# Mutating a minibinder against amicyanin

The target was amicyanin from Alphaproteobacteria.

Target sequence: MARYRHLPGAALAAALATPLTAAAALAAEPAEVRIDNFTFNPPSLTVAPGTVVTFSNADDIPHTVAASDRSWKSPVLDTGQSFSFTFAKPGSYAYFCSLHPRMVGVVVVAGP

Starting binder sequence: SEEEFEKYYPYALPSPKLEKLIEEYKKMKKENGGDSPTSKELRKLITKEFKEHDKEWNKRNGF

Predicted structure:
Amino acid sequence: MARYRHLPGAALAAALATPLTAAAALAAEPAEVRIDNFTFNPPSLTVAPGTVVTFSNADDIPHTVAASDRSWKSPVLDTGQSFSFTFAKPGSYAYFCSLHPRMVGVVVVAGP
Amino acid sequence: SEEEFEKYYPYALPSPKLEKLIEEYKKMKKENGGDSPTSKELRKLITKEFKEHDKEWNKRNGF
């Protein structure tokens, strides 16, 4: 969602950090998984359908993010680089680093 | 399990060379910090090897 430009007030994108109600979460609020110290943080992330999840590499060596079901894979992410993927359907979506298969995480897309 | 994982993703495990480099880097970083000249050189080697591994991994796994 592009809350960066002058969107009309129909978007509830008031960046109110007051409670992320279930309704606000359903507005596909961006989410982040931070890669650091050979770990995905958080290792389990629950999001609403349609959420864009950004995987950001803060580690000082490269990593990747690859879907366990073979549906997507990031390029090599050097320090400071990121990869985004939109999780549309409810389900559990495991992923791993192709270099470090013990480096695993999961995105859980909650149902309505 | 690693066995099921290799079945789905051939060539997913790093080469023995790359595993050793990563292990050495983790140890070096823990003992000496990540900014020592030796740690920086080891990061360069790991980065090179990882990028080469990733090219072959992509070919073998359809990416």
């Amino acid at each position: 969602m592009a809350r960066y430009r002058h969107l009309p007030g129909a978007a509830l994108a008031a960046a109110l950090a007051t409670p992320l109600t279930a309704a606000a979460a359903l507005a596909a609020e961006p989410a982040e998984v931070r890669i650091d110290n050979f770990t995905f943080n958080p290792p389990s992330l629950t999001v609403a359908p349609g959420t864009v999840v950004t995987f950001s590499n803060a580690d000082d060596i490269p990593h990747t993010v690859a879907a366990s079901d073979r549906s997507w894979k990031s390029p090599v992410l050097d320090t400071g680089q990121s990869f985004s993927f939109t999780f549309a359907k409810p389900g559990s979506y495991a992923y791993f680093c192709s270099l470090h298969p013990r480096m695993v995480g999961v995105v859980v897309v909650a149902g309505p | 399990s690693e066995e099921e994982f290799e079945k789905y993703y051939p060539y997913a495990l790093p080469s023995p060379k790359l595993e050793k480099l990563i292990e050495e880097y983790k140890k070096m970083k823990k003992e000496n910090g990540g900014d020592s000249p030796t740690s920086k050189e080891l990061r360069k080697l790991i980065t090179k090897e990882f990028k080469e591994h990733d090219k072959e991994w992509n070919k073998r796994n359809g990416f």

All structures and effects on binding described here were computer predictions, not measurements.

## 1. E2D

In the binder's first helix, Glu2 formed a salt bridge with target Arg102, and E2D shortened it by a methylene. The mutant ranked level with the starting design, which remained the running best. Asp2 made the same salt bridge, so either acid seemed long enough to reach the flexible arginine.

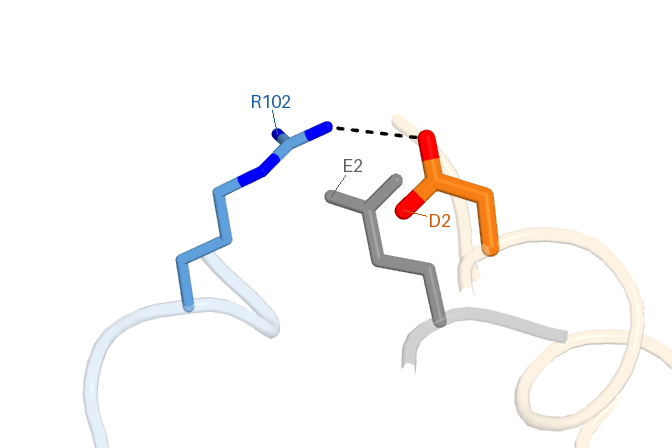
E2D beside target Arg102, with the old side chain in gray, the new one in orange and target residues in blue. The close-ups each come from a single predicted structure, whose polar contacts are dashed; the description keeps to bonds found in a majority of the models.

## 2. L18R

L18R put a charged side chain in helix 2, where Leu18 had rested against target Leu99. The ranking hardly moved, and leucine stayed. Arg18 only grazed Leu99. Elsewhere, binder Tyr25 lost its hydrogen bond to target Asp60, while binder Ile22 gained contact with target Ile61. Such gains and losses may have offset each other.

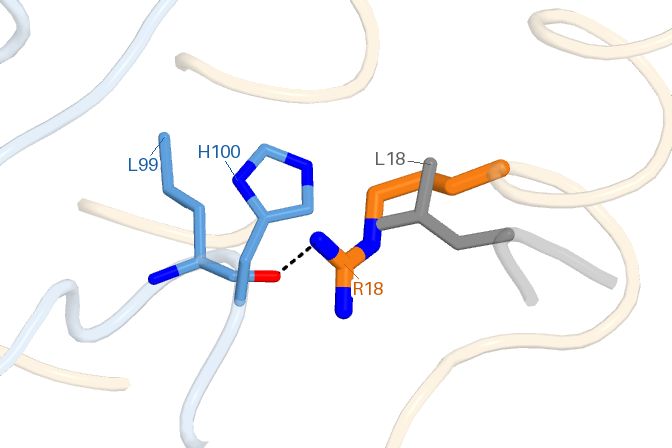
L18R with target Leu99 and His100.

## 3. Y9L

Binder Tyr9, in helix 1, hydrogen-bonded to the backbone of target Ala67 and Ser68 and lay against Ser68 and Phe96. Y9L removed its ring and hydroxyl. The modelled interface was no better or worse, and the mutation was dropped. Leu9 met target Pro101 instead, a nonpolar contact that perhaps made up for the lost hydrogen bonding.

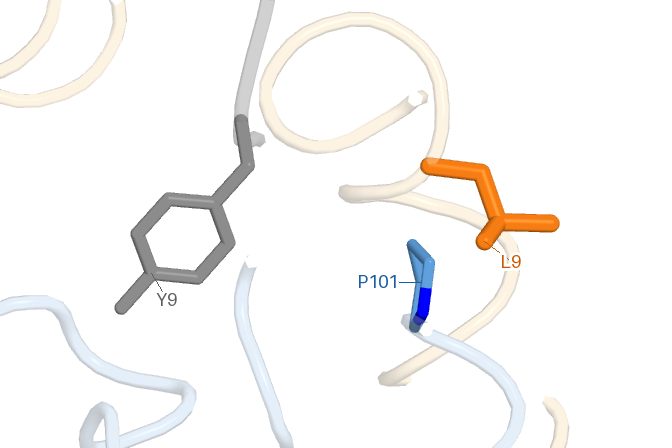
Y9L near target Pro101, with the old binder laid onto the new pose.

## 4. F5L and A12K

F5L replaced a helix 1 ring that sat against target Phe96 and Pro101, and A12K lengthened a loop residue that skimmed target Ser98 and Pro101. This mutant ranked alongside the running best without replacing it. Neither new side chain held a steady contact with the target, which suggested that the Phe5 ring was dispensable.

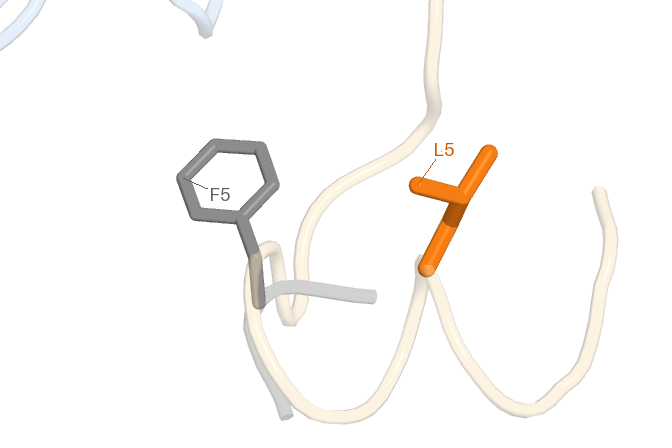
F5L with the old binder laid onto the new pose and no target residue near enough to draw.

## 5. K7W, R43Y and W57Q

K7W changed a helix 1 lysine with no steady partner on the target. In helix 3, R43Y replaced an arginine that paired with target Asp60 and touched Ile61, and W57Q removed an indole lying against target Lys73, Phe96 and Ser98.

The mutant ranked lower and was discarded. It could not be placed reliably on the target, so its contacts were unknown. Losing the salt bridge or the broad aromatic surface could have been responsible, but no single mutation could be blamed.

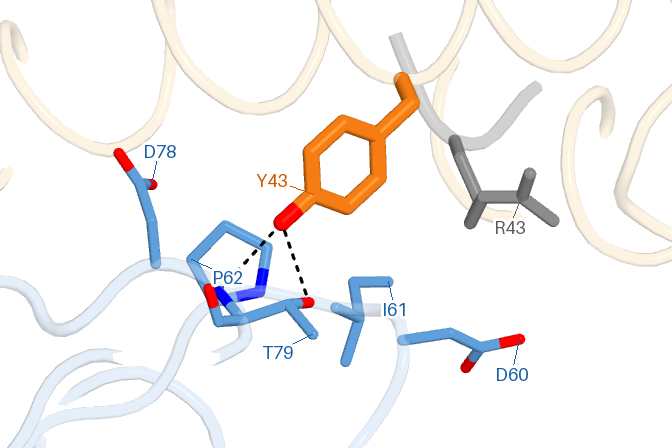
R43Y with target Asp60, Ile61, Pro62, Asp78 and Thr79.

## 6. K51V

Lys51 of binder helix 3 lay along target Val76 and formed a salt bridge with Asp78. K51V made it short and uncharged. The ranking was essentially unchanged, leaving the starting design as the running best. Val51 had no lasting contact with the target. The lysine's salt bridge was presumably worth little, as is common for ion pairs that compete with water.

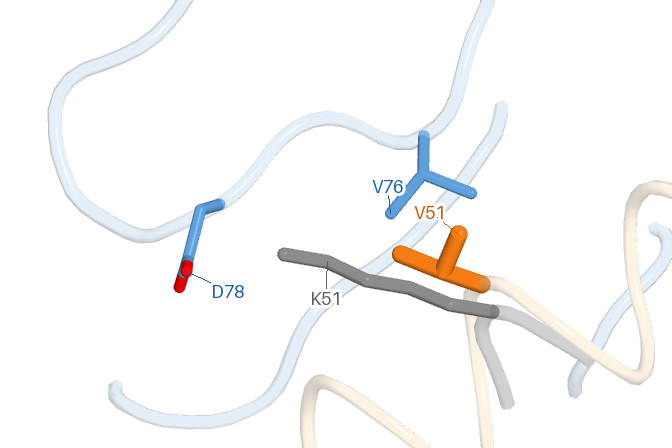
K51V with target Val76 and Asp78.

## 7. A12F, K29N and F50A

A12F enlarged the loop alanine at the edge of target Ser98 and Pro101, and K29N replaced a helix 2 lysine paired with target Asp60. F50A removed a helix 3 ring that pressed against target Pro62, His63, Thr64 and Leu99.

The modelled interface improved greatly, and this mutant became the running best. Phe12 lay against Pro101, Asn29 only brushed Asp60, and Ala50 kept contact with Pro62. Binder Tyr11, Ile22 and Ile46 gained contacts with target Arg70, Ile61 and Pro62, respectively, although binder Arg43 lost its salt bridge to Asp60. Removing the bulky ring may have let the helices settle better on the target, but this mutant alone could not apportion the credit.

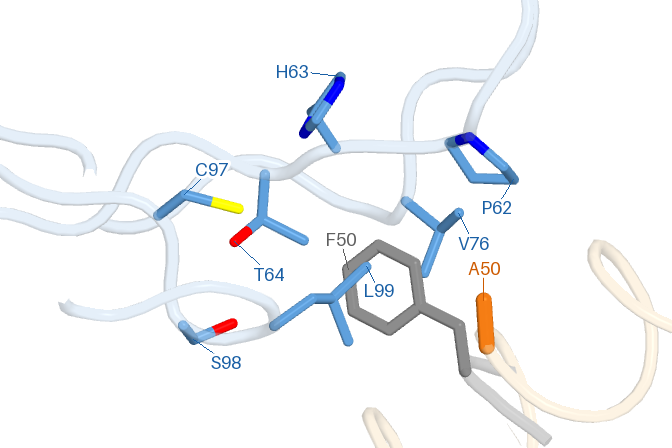
F50A among target residues including Pro62, His63, Thr64 and Leu99.

## 8. Y8W, A50F and F63W

Y8W enlarged a helix 1 tyrosine that touched target Ser68 and Phe96, and A50F restored the ring beside target Pro62. F63W enlarged the binder's last residue, which nestled against target Arg70, Trp72 and Lys73.

This combination ranked far lower and was not kept. The binder shifted: Trp8 met Arg70, Phe50 contacted target Pro62, His63, Leu99 and His100, and Trp63 kept its predecessor's partners. Binder Glu2 and Phe5 both lost contact with target Arg102. The added bulk probably disturbed the fit, with position 50 a plausible but unproven cause.

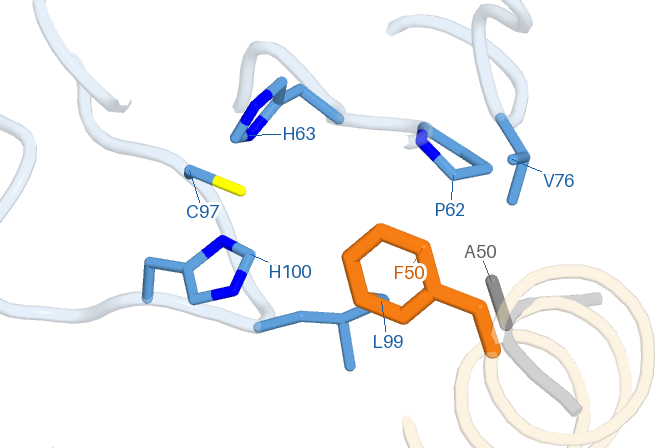
A50F among target residues including Pro62, His63, Leu99 and His100.

## 9. F63Q

F63Q alone exchanged the terminal ring, seated against target Arg70, Trp72 and Lys73, for a polar amide. The modelled interface deteriorated sharply, so phenylalanine stayed. Gln63 found no steady partner, and binder Phe5 and Phe12 came away from target Pro101, although binder Pro14 and Ile22 gained contacts. An aromatic ring suits a surface made of tryptophan and the long stems of basic residues, and here it probably anchored the end of the binder.

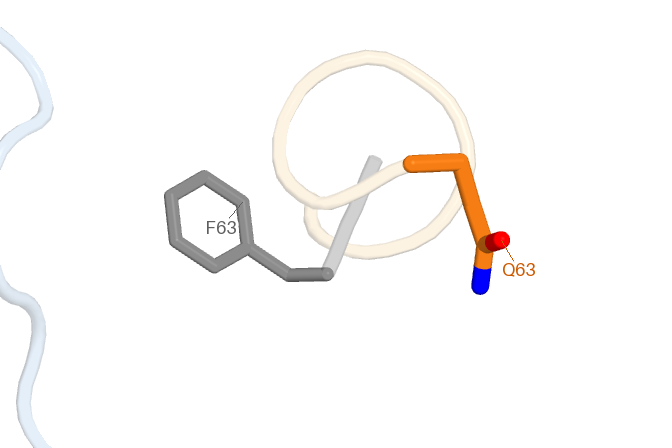
F63Q with the old binder laid onto the new pose and no target residue within drawing range.

## 10. D54W and G62Q

Asp54, in binder helix 3, formed a salt bridge with target Lys73 and touched Val76, while Gly62 in the binder's tail just grazed target Arg70. With D54W and G62Q together, the mutant ranked far below the running best and was set aside. No dependable pose emerged. Tryptophan may have crowded the site while removing the charge pairing, or the tail may have needed glycine's flexibility to seat Phe63.

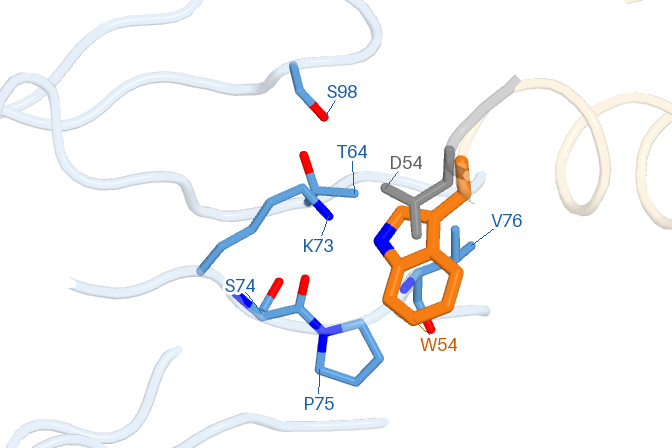
D54W laid onto the earlier design's pose, near target residues including Thr64, Lys73, Val76 and Ser98.

## 11. E19D

E19D shortened a helix 2 glutamate that made no steady contact with the target. The mutant ranked higher and was carried forward as the running best. Asp19 did not engage the target either, so the contacts did not explain the gain.

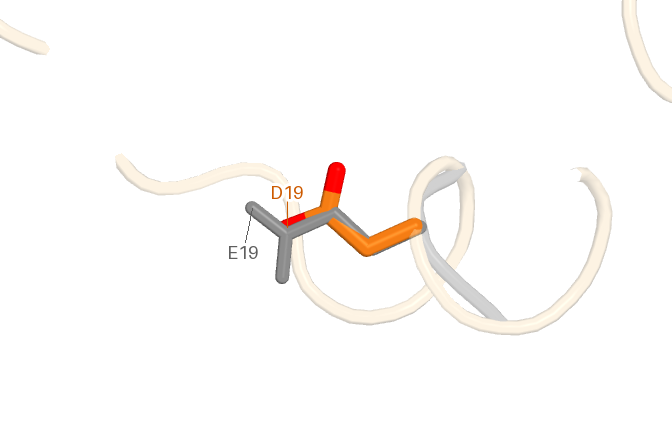
E19D, with no target residue close enough to draw.

## 12. Y11R and H53S

Y11R replaced a loop tyrosine that leaned on and hydrogen-bonded to target Arg70, and H53S trimmed a helix 3 histidine touching target Leu99. The ranking held steady, and neither mutation was adopted. Arg11 lay against target Phe96 and Pro101, while Ser53 scarcely reached Leu99. Binder Phe5, Tyr9 and Asn61 picked up contacts with Arg70, possibly compensating for the tyrosine.

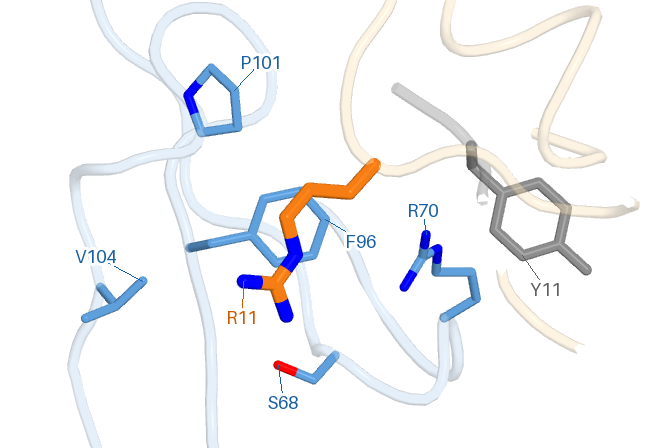
Y11R with target Ser68, Arg70, Phe96, Pro101 and Val104.

## 13. F5K and K51A

Binder Phe5 now touched target Pro101 and Arg102, and binder Lys51 touched target Val76. Introducing F5K and K51A made no appreciable difference to the ranking, and the running best stood. Lys5 had no stable contact and Ala51 only skimmed Val76. As with mutants 4 and 6, both positions appeared to contribute little.

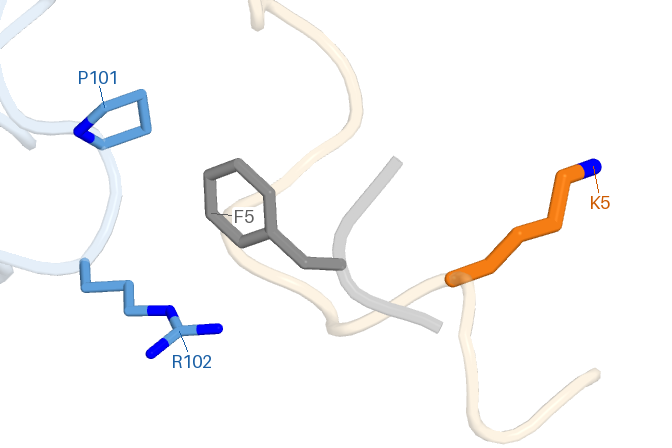
F5K with target Pro101 and Arg102.

## 14. F12A

F12A returned the loop residue lying on target Pro101 to alanine. The mutant ranked about even with the running best, which kept Phe12. Ala12 still reached Pro101, and binder Tyr9 gained contact with target Arg102. The ring thus seemed unnecessary, pointing to the other mutations of mutant 7 as the likelier source of its gain.

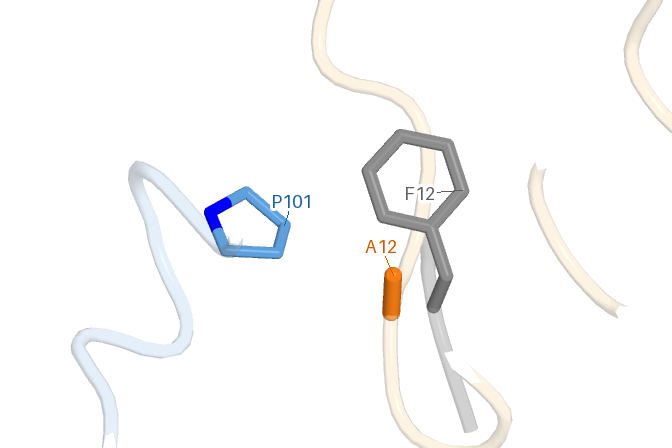
F12A beside target Pro101.

## 15. M28E and N29K

In helix 2, M28E changed a methionine with no steady target contact, and N29K restored lysine where asparagine had only brushed target Asp60. The modelled interface improved, and both mutations entered the running best.

Lys29 regained its salt bridge to Asp60, binder Lys26 formed one too, and binder Arg43 met target Pro62. Glu28 stayed out of the interface. Positive charge around Asp60 was the likeliest explanation, though an effect of Glu28 on the helix could not be excluded.

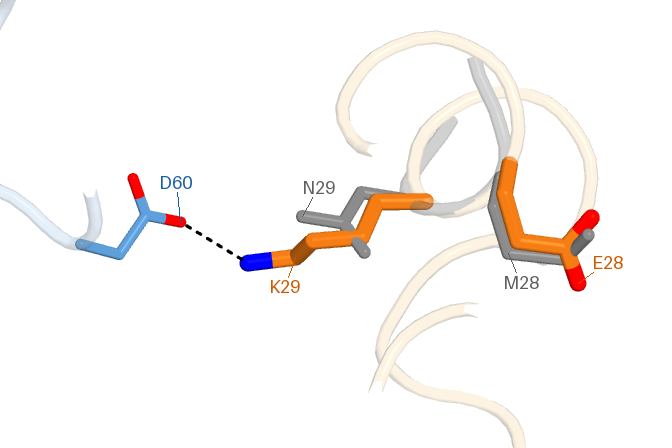
N29K and M28E with target Asp60.

## 16. E41K and W57F

E41K reversed a helix 3 charge that had no steady target partner, and W57F shrank the ring resting on target Lys73, Phe96 and Ser98. The mutant ranked much like the running best and was not taken further. Lys41 remained unengaged, and Phe57 kept the tryptophan's partners, so a smaller aromatic apparently sufficed.

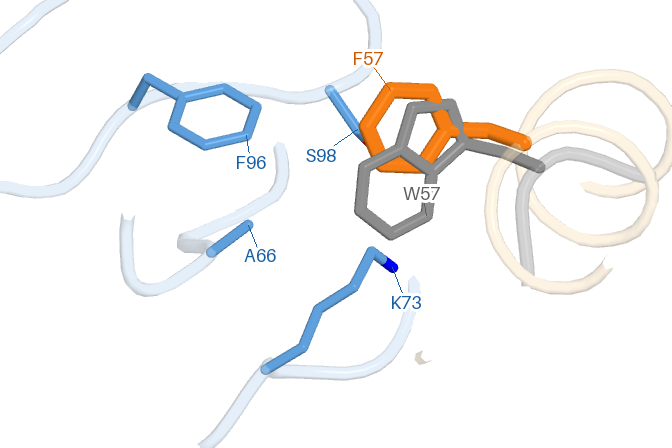
W57F with target Ala66, Lys73, Phe96 and Ser98.

## 17. R43K

By this stage, binder Arg43 hydrogen-bonded to the backbone of target Asp60, touched Pro62 and paired with Asp78. R43K left the ranking about where it was, and arginine was retained. Lys43 kept the Asp78 salt bridge and lay against Asp60, while binder Lys26 lost its own bridge to Asp60. A long, positive side chain seemed to be enough here.

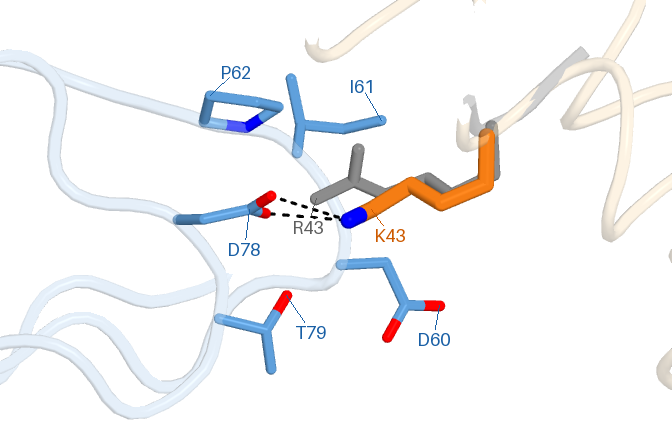
R43K with target Asp60, Ile61, Pro62, Asp78 and Thr79.

## 18. F5L

F5L, this time alone, replaced the helix 1 ring in contact with target Arg102. The modelled interface neither improved nor deteriorated noticeably, and Phe5 stayed. Leu5 made no lasting contact, binder Tyr8 left target Val104, and binder Lys26 lost its bridge to target Asp60. These contacts were apparently not decisive.

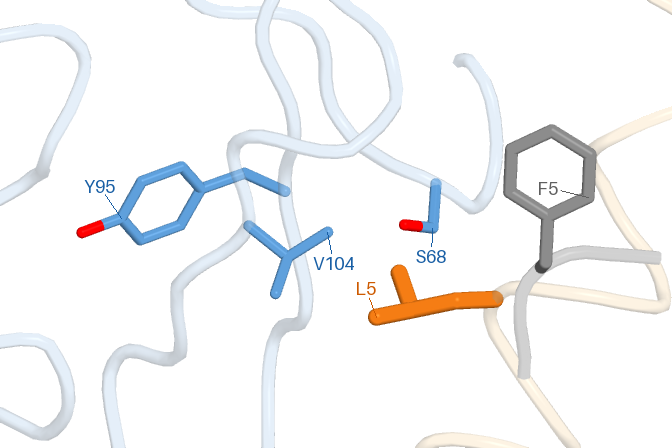
F5L near target Ser68, Tyr95 and Val104, with the old binder laid onto the new pose.

## The final design and what the predictions favored

The best design overall was mutant 15, which ranked far higher than the start. It carried A12F, E19D, M28E and F50A, with position 29 back at lysine.

Final binder sequence: SEEEFEKYYPYFLPSPKLDKLIEEYKKEKKENGGDSPTSKELRKLITKEAKEHDKEWNKRNGF

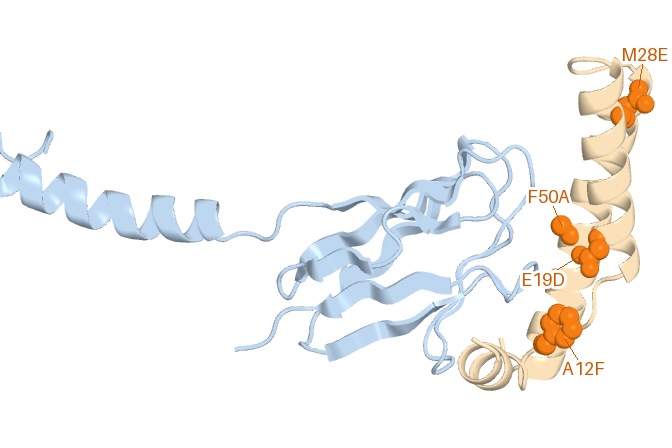
The final complex, with the target in pale blue, the binder in pale orange and side chains that differ from the start as orange spheres.

The predictions most clearly favored an aromatic ring at binder position 63, against target Arg70, Trp72 and Lys73, where replacing phenylalanine with glutamine alone caused a large drop. Nearby, either tryptophan or phenylalanine served at binder position 57, against target Lys73, Phe96 and Ser98. Binder Asp54 supplied a complementary charge for Lys73, although it was never tested alone.

Facing target Asp60 and Asp78, the predictions favored basic residues: lysine at binder position 29, and arginine or lysine at 43. Over target Pro62, they appeared to favor a small residue at binder position 50. That was an inference, since F50A was never isolated, but both mutations that accompanied it were reversed in other mutants without loss. Aspartate was also preferred to glutamate at binder position 19, for no visible reason.

Binder positions 2, 5, 9, 12, 18 and 51 tolerated the substitutions tried, so a contact alone did not make a residue important for predicted binding. The changes to avoid were glutamine at 63 and, on the weaker evidence of combined mutations, added bulk at 50 or 54, loss of Gly62, and loss of the charge at 43 or the ring at 57.